Scientist: The target is a CARD domain-containing protein from Biomphalaria.

Target sequence: MSGDTKTVEMDKKPKDVMKVSSHSLLECFNLEKRKSLLLQMINSINDCEIEDLIDKLFEKKVIEFHQMFTIKDGIIKKNVSDLIQGIKSESDTLLKALIEVLNEIENGQIVEEILDKNK

Starting antibody Fv: VH: QVQLVQSGAEVKKPGSSVKVSCKASGYHILAYNIHWVRQAPGQGLEWMGVILPRTGITDYNQRFKGRVTITADESTSTAYMELSSLRSEDTAVYYCARDSLSGPFFRYWGQGTLVTVSS VL: DIVMTQTPLSLSVTPGQPASISCRSSRSLLSEYGENLLHWYLQKPGQSPQLLIYKASERNIGVPDRFSGSGSGTDFTLKISRVEAEDVGVYYCSQTLELPFTFGQGTKLEIK

Folding the sequences together gives this model.
């Protein structure tokens, strides 16, 4: 991508190109845009799926055991949104883990739907 | 009323394994995490690990170096702890304990299971 | 691992008199949510542990108000304002800020 930041074409890409997927395209956005997309994904999934997401973040060691209780208490979607808003750098392991876990939900359907809506 | 009822005392030889059961009643086993804590004779309490029963995610105290396996069976409302490669130092009372929705502290305990490892 | 240190390890108290148990942690137990993740348990002779105090100062349901917990960060205290015969046993503090969870070595309380 040297000298040209707009060479990626999203429409009608063959699957065997291997370089571009909806998951990989999500990581092409800047931090602020990625956080915005993550917030939309959180609002699109049900509470059972959000609770599973929190368990998986703990499994990946990006949150502590005690944090699960606070995050799951009260309005879980708001608490998860606050967690996302608190990410300060693109190298944060929580950011990577969120993308990975959300891409596992419904075989990546949520990620694909949100990226499509934000074109 | 919440109850945790454990399997009976066991006498084991060094090098063998033990599997202790913890039957939960008075609540839905998927709603809370189950922890295992042991106590050697005349000694203090040692946390062994936890299972998040809805997802099956576990975390273990590394002092046991992969000798501990914790499982749960929703259909029987029973959690299990298996300790392998037993040594005489593993002689202890083993407790299951349930945490709380408001935090990771043990509001309910099983009656304990004495495991004796004799050479 | 967070090391939990209790003092004293043994305590002999005349009925009706106060008792105080100290618990110190090797790291602050104050969470990013402003809660002290320090809990107290009593193990009566021949019984399983039972929860007395959670989050440093909150009494568990059914625990008499003569039991109180205080402290923050690394220094915590359990107080019994008037010791009774049923209070005999071993008291443990416990931290749940991070895994593995750890316990103090215990304080044995006896009536003299």
């Amino acid at each position: 991508m040297s000298g040209d930041t707009k060479t990626v074409e999203m429409d009608k890409k063959p699957k065997d190109v291997m370089k571009v997927s909806s998951h990989s395209l999500l990581e092409c956005f800047n931090l602020e845009k990625r956080k915005s997309l993550l917030l939309q994904m959180i609002n699109s999934i049900n509470d059972c799926e959000i609770e599973d997401l929190i368990d998986k973040l703990f499994e990946k060691k990006v949150i502590e055991f005690h944090q699960m209780f606070t995050i799951k208490d009260g309005i879980i979607k708001k608490n998860v949104s606050d967690l996302i808003q608190g990410i300060k750098s693109e190298s944060d392991t929580l950011l990577k883990a969120l993308i990975e876990v959300l891409n596992e939900i419904e075989n990546g359907q949520i990620v694909e739907e949100i990226l499509d809506k934000n074109k | 009323q919440v109850q945790l009822v454990q399997s009976g005392a066991e006498v084991k030889k060094p090098g063998s394994s033990v599997k202790v059961s913890c039957k939960a009643s008075g609540y839905h086993i998927l709603a809370y995490n189950i922890h295992w804590v042991r106590q050697a004779p005349g000694q203090g309490l040692e946390w062994m690990g936890v299972i998040l029963p809805r997802t099956g995610i576990t975390d273990y105290n590394q002092r046991f170096k992969g000798r501990v396996t914790i499982t749960a069976d929703e259909s029987t409302s029973t959690a299990y702890m298996e300790l392998s490669s037993l040594r005489s130092e593993d002689t202890a009372v083993y407790y299951c304990a349930r945490d709380s929705l408001s935090g990771p502290f043990f509001r309910y305990w099983g009656q304990g299971t004495l495991v004796t490892v004799s050479s | 691992d967070i090391v939990m240190t209790q003092t004293p390890l043994s305590l002999s108290v005349t009925p009706g008199q106060p008792a105080s148990i100290s618990c110190r942690s090797s790291r602050s137990l104050l969470s990013e949510y402003g809660e002290n993740l320090l809990h107290w348990y009593l193990q009566k002779p021949g019984q399983s542990p039972q929860l007395l105090i959670y989050k440093a100062s909150e009494r568990n349901i059914g625990v008499p108000d003569r039991f109180s917990g205080s402290g923050s960060g690394t220094d915590f205290t359990l107080k019994i304002s008037r010791v009774e015969a049923e209070d005999v046993g071993v008291y443990y503090c416990s931290q749940t800020l991070e895994l593995p969870f750890t316990f103090g070595q215990g304080t044995k309380l006896e009536i003299k």

Colleague: Every structure and binding effect we discuss is a computed prediction, not a measurement.

Scientist: Numbering each chain sequentially, with H: for heavy, L: for light and no prefix for the target, what does H:Arg54Gln/H:Ile57Arg do?

Colleague: It is predicted to weaken binding. In CDR-H2, H:Arg54 forms salt bridges with Glu51 and Asp52, while H:Ile57 rests against Asp55, Lys56, Phe58 and Glu59. The candidate cannot be placed reliably, so its contacts are unknown. Losing the salt bridges or the compact hydrophobic side chain could be responsible.

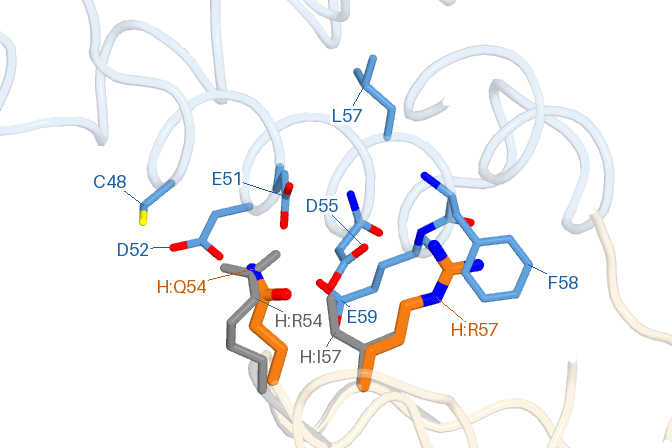
H:Arg54Gln/H:Ile57Arg is overlaid on the earlier pose near Glu51, Asp52, Asp55 and Phe58, with old side chains gray, new ones orange and target residues blue. Each close-up shows one of several predicted models, with close polar atoms joined by dashes; the discussion ignores those that don't recur across predictions.

Scientist: What about H:Val50Leu/H:Ile57Lys?

Colleague: That also underperforms the starting design in silico, with no dependable pose. H:Val50, in CDR-H2, touches Phe65, and the larger leucine may crowd it. Lysine might seem suited to Asp55 and Glu59, but may pack less well than isoleucine. The two effects cannot be separated.

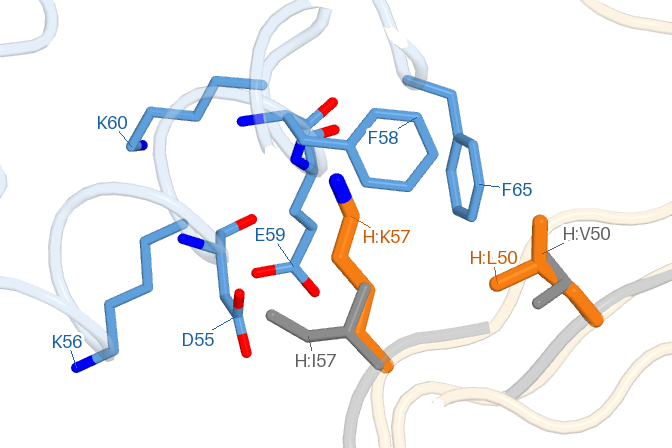
H:Val50Leu/H:Ile57Lys is laid onto the earlier pose beside Asp55, Phe58, Glu59 and Phe65.

Scientist: And H:Arg54Tyr alone?

Colleague: Predicted affinity is lower, so the starting design stays. Where this candidate sits is uncertain, but neutral tyrosine cannot reproduce the salt bridges to Glu51 and Asp52. As with glutamine, the result suggests that this acidic patch prefers a positive partner.

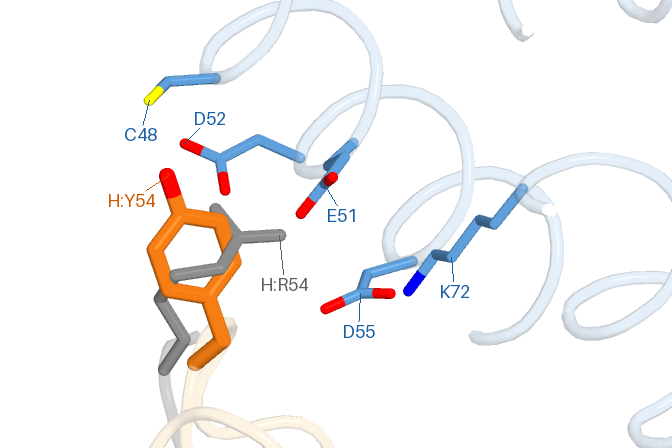
H:Arg54Tyr is superimposed on the earlier pose near Glu51, Asp52 and Asp55.

Scientist: How does H:Gly56Ser/H:Ser100Asn fare?

Colleague: It is predicted to be strongly beneficial, and both mutations are carried forward. Position H:56, in CDR-H2, has no consistent target contact before or after, and H:100, in CDR-H3, only grazes Phe69 either way. The contacts do not explain the gain. A change in loop flexibility is conceivable, but neither mutation can be credited alone.

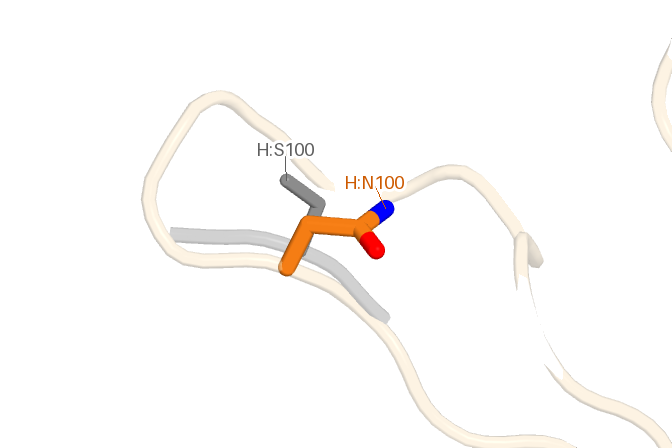
H:Ser100Asn is shown with no target residue near enough to draw.

Scientist: What happens with L:Tyr33Asn?

Colleague: It is far less likely to bind than the best design so far, by the model. L:Tyr33, in CDR-L1, lies against Gln67 and Thr70, and with asparagine no reliable pose emerges. A small amide probably cannot cover the surface that the aromatic ring reaches, even though those target residues are polar.

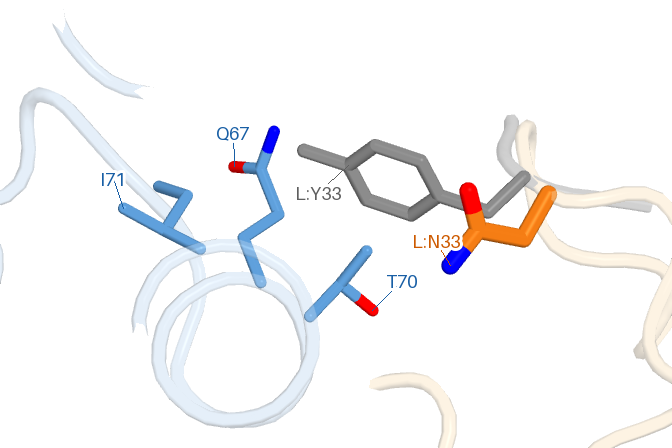
L:Tyr33Asn is overlaid on the earlier pose beside Gln67, Thr70 and Ile71.

Scientist: And L:Leu99Phe?

Colleague: Predicted affinity is much lower. L:Leu99, in CDR-L3, nestles against Phe58 and Phe65. Aromatic rings can pack well together, but they need room and the right angle. The candidate has no trustworthy pose, so crowding by the larger, rigid ring is only an inference.

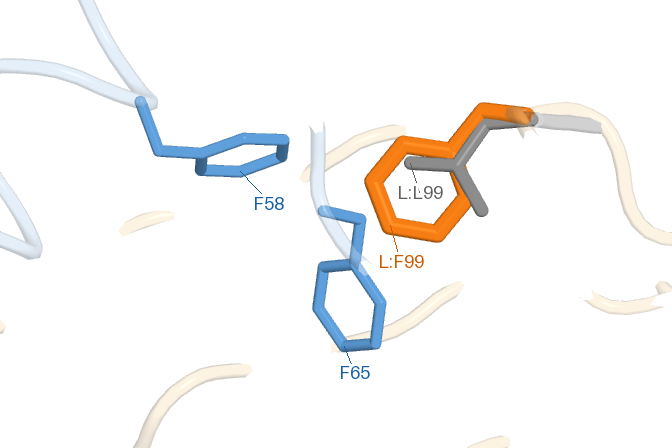
L:Leu99Phe is laid onto the earlier pose with Phe58 and Phe65.

Scientist: What does L:Glu32Ile do?

Colleague: It is predicted to be strongly deleterious. L:Glu32, in CDR-L1, hydrogen-bonds to His66 and Gln67 and also leans on Gln67. An isoleucine side chain cannot form hydrogen bonds, which plausibly accounts for the loss, though the new arrangement is too uncertain to inspect.

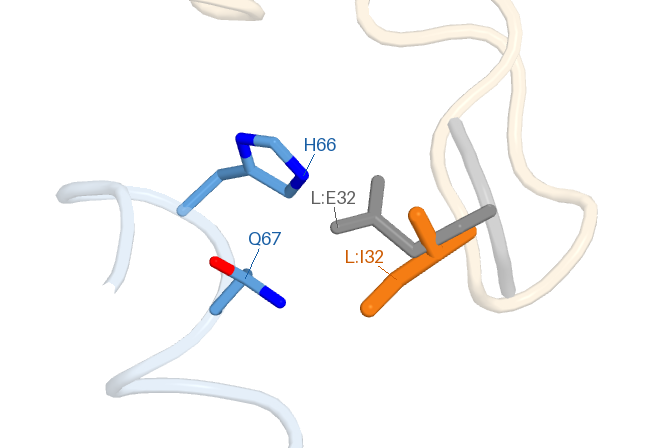
L:Glu32Ile is superimposed on the earlier pose beside His66 and Gln67.

Scientist: How about H:Phe105Tyr?

Colleague: It is predicted to strengthen binding and joins the best design so far. The mutation adds a hydroxyl to a CDR-H3 ring, but neither residue touches the target consistently. The benefit may be indirect, as the contacts offer no explanation.

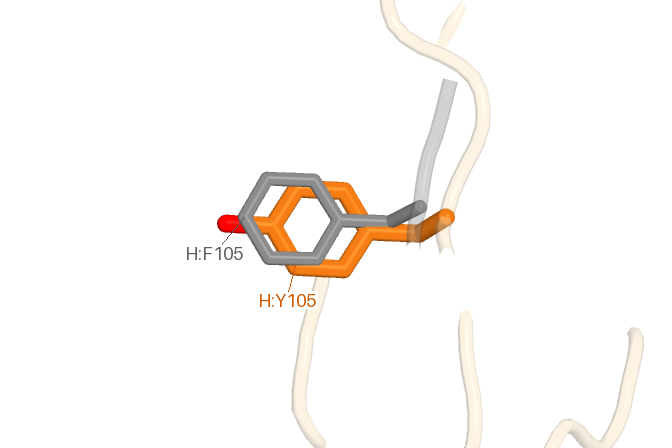
H:Phe105Tyr appears with no target residue close enough to include.

Scientist: What comes of H:Leu52Phe?

Colleague: It underperforms by a wide margin in silico. In the best design so far, this CDR-H2 leucine touches Asp55, Phe58 and Met68. Phenylalanine keeps those partners and adds Phe65, but H:Thr55 loses its hydrogen bond to Asp55, and H:Ile57 loses contact with Phe58. The bulkier ring seems to gain its contact by disturbing its neighbours.

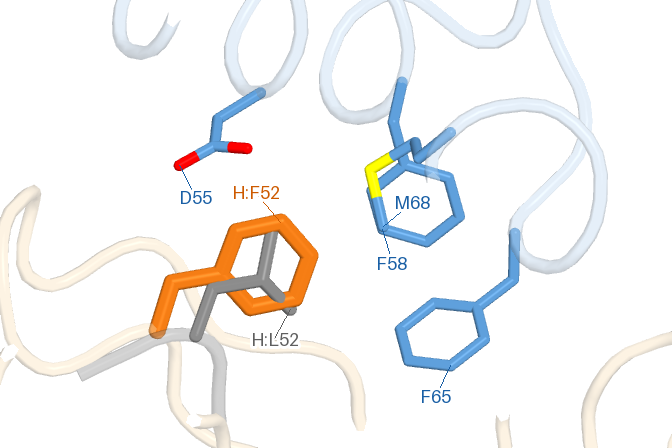
H:Leu52Phe is shown among Asp55, Phe58, Phe65 and Met68.

Scientist: And H:Ile57Glu?

Colleague: That is predicted to weaken binding greatly. Isoleucine lies along Asp55, Lys56, Phe58 and Glu59, whereas the glutamate candidate finds no convincing placement. Repulsion from Asp55 and Glu59 may contribute. However, the arginine and lysine candidates also lose ground, albeit alongside other mutations, so lost hydrophobic packing is the explanation that fits all three.

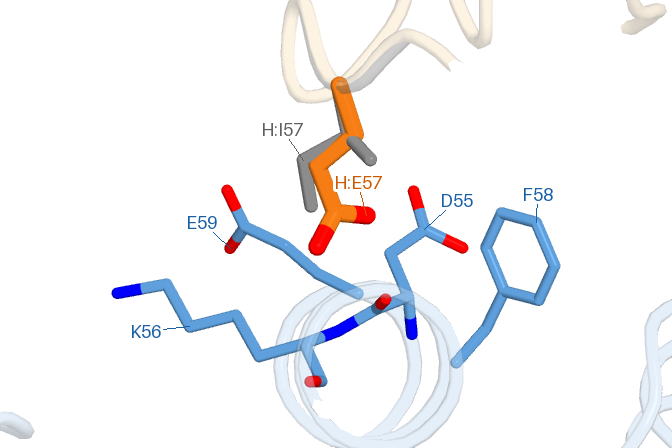
H:Ile57Glu is overlaid on the earlier pose near Asp55, Lys56, Phe58 and Glu59.

Scientist: What about H:Val50Ser/H:Asn100His?

Colleague: The model makes it much less likely to bind, so H:Val50 and H:Asn100 stay. Serine gives up valine's contact with Phe65. Where asparagine brushes Phe69, histidine instead meets Asp47, Cys48 and Glu51 and hydrogen-bonds to the Asp47 backbone. These contacts belong to a different pose, which apparently does not make up for the original fit. Either mutation could drive the shift.

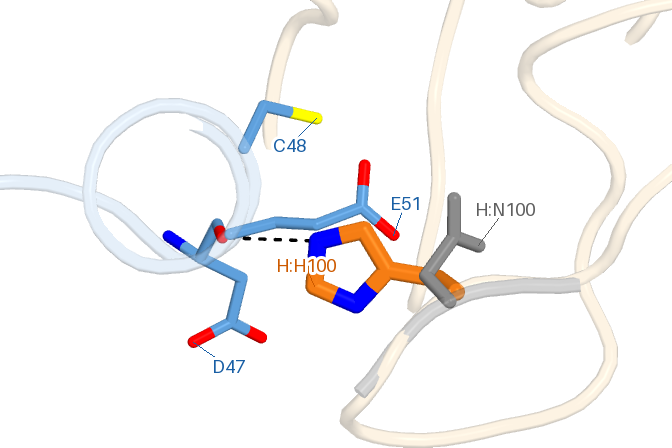
H:Asn100His is shown near Asp47, Cys48 and Glu51, with the old binder laid onto the new pose.

Scientist: How does H:Leu101Lys do?

Colleague: Predicted affinity is higher, and the mutation is kept. Both residues only skim Phe69 from CDR-H3, so the contacts leave the gain unexplained. Lysine might suit solvent exposure or the target's acidic surface better, but no new salt bridge appears.

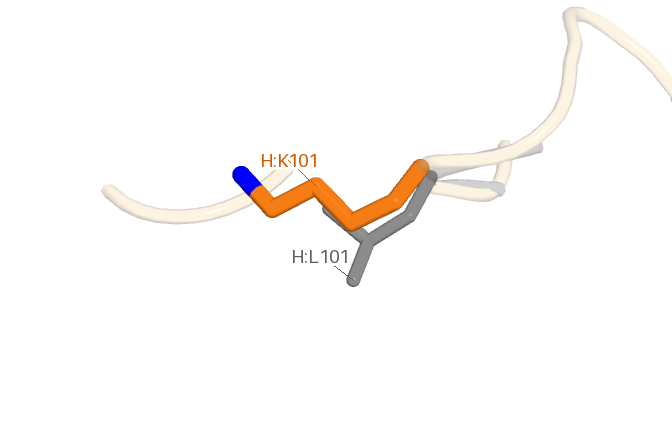
H:Leu101Lys is shown with no target residue within drawing range.

Scientist: And L:Glu35Gln?

Colleague: It is predicted to be neutral and is not adopted. Neither side chain makes lasting contact with the target, suggesting that the charge at this CDR-L1 position matters little.

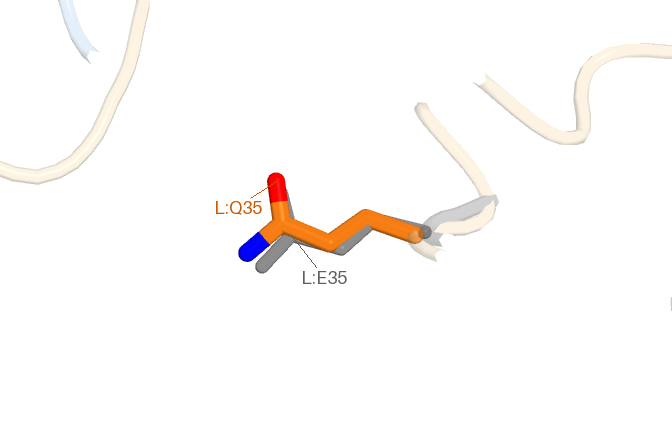
L:Glu35Gln appears without any target residue close enough to draw.

Scientist: What does H:Ala31Ser change?

Colleague: Predicted affinity is about the same, so alanine stays. This CDR-H1 position does not engage the target steadily, with or without the added hydroxyl.

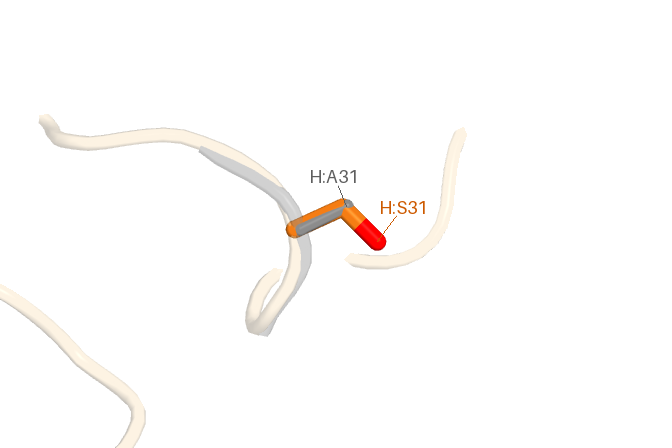
H:Ala31Ser is pictured with no target residue near enough to show.

Scientist: And L:Glu35Gln/L:Asn36Gln?

Colleague: It roughly matches the best design so far in silico and is not carried forward. In CDR-L1, L:Gln35 now grazes Thr70, position L:36 still lacks a regular partner, and L:Tyr33 loses a contact it has with His66 in the best design so far. These changes may be minor or may cancel.

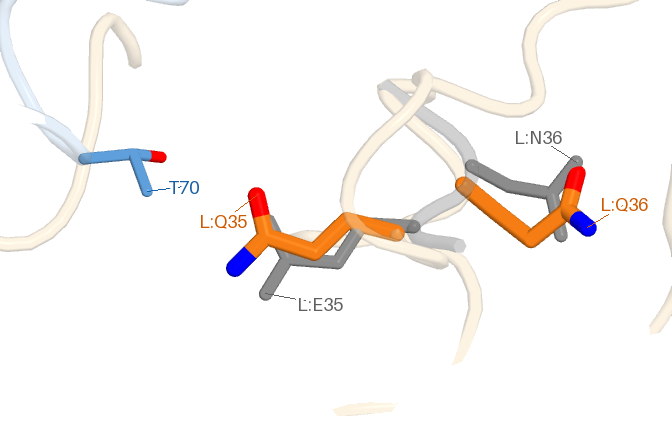
L:Glu35Gln/L:Asn36Gln is shown with Thr70.

Scientist: Which design is best overall?

Colleague: The one carrying H:Gly56Ser/H:Ser100Asn/H:Leu101Lys/H:Phe105Tyr, with the light chain unchanged. Its predicted affinity is far higher than the starting design's, and its interface is modelled with confidence.

Final design: VH: QVQLVQSGAEVKKPGSSVKVSCKASGYHILAYNIHWVRQAPGQGLEWMGVILPRTSITDYNQRFKGRVTITADESTSTAYMELSSLRSEDTAVYYCARDNKSGPYFRYWGQGTLVTVSS VL: DIVMTQTPLSLSVTPGQPASISCRSSRSLLSEYGENLLHWYLQKPGQSPQLLIYKASERNIGVPDRFSGSGSGTDFTLKISRVEAEDVGVYYCSQTLELPFTFGQGTKLEIK

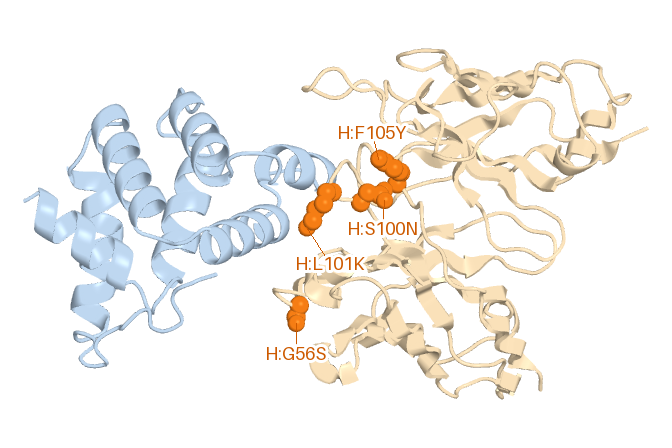
The final complex shows the target in pale blue, the binder in pale orange and the side chains that differ from the start as orange spheres.

Scientist: What does this target want from a binder?

Colleague: The predictions favor a snug, largely hydrophobic fit around Phe58 and Phe65. H:His35, H:Val50, H:Pro104, L:Leu99 and L:Phe101 surround Phe65, while H:Leu52, H:Ile57 and L:Leu99 cover Phe58. Aliphatic side chains of the original size appear to suit H:50, H:52, H:57 and L:99.

Around that core, they favor matched polar partners: positive H:Arg54 by Asp52, hydrogen-bonding L:Glu32 by His66 and Gln67, and the broad ring of L:Tyr33 over Gln67 and Thr70. H:Thr55 bonds to Asp55, H:Asp59 pairs with Lys61, and the L:Leu97 backbone bonds to His66, though no candidate mutates these three.

They disfavor phenylalanine at H:52 or L:99, charge at H:57, and giving up the charge at H:54, the polarity at L:32 or the ring at L:33. The predicted gains come from keeping the contacting residues and changing heavy-chain loop positions with little or no target contact, chiefly in CDR-H3.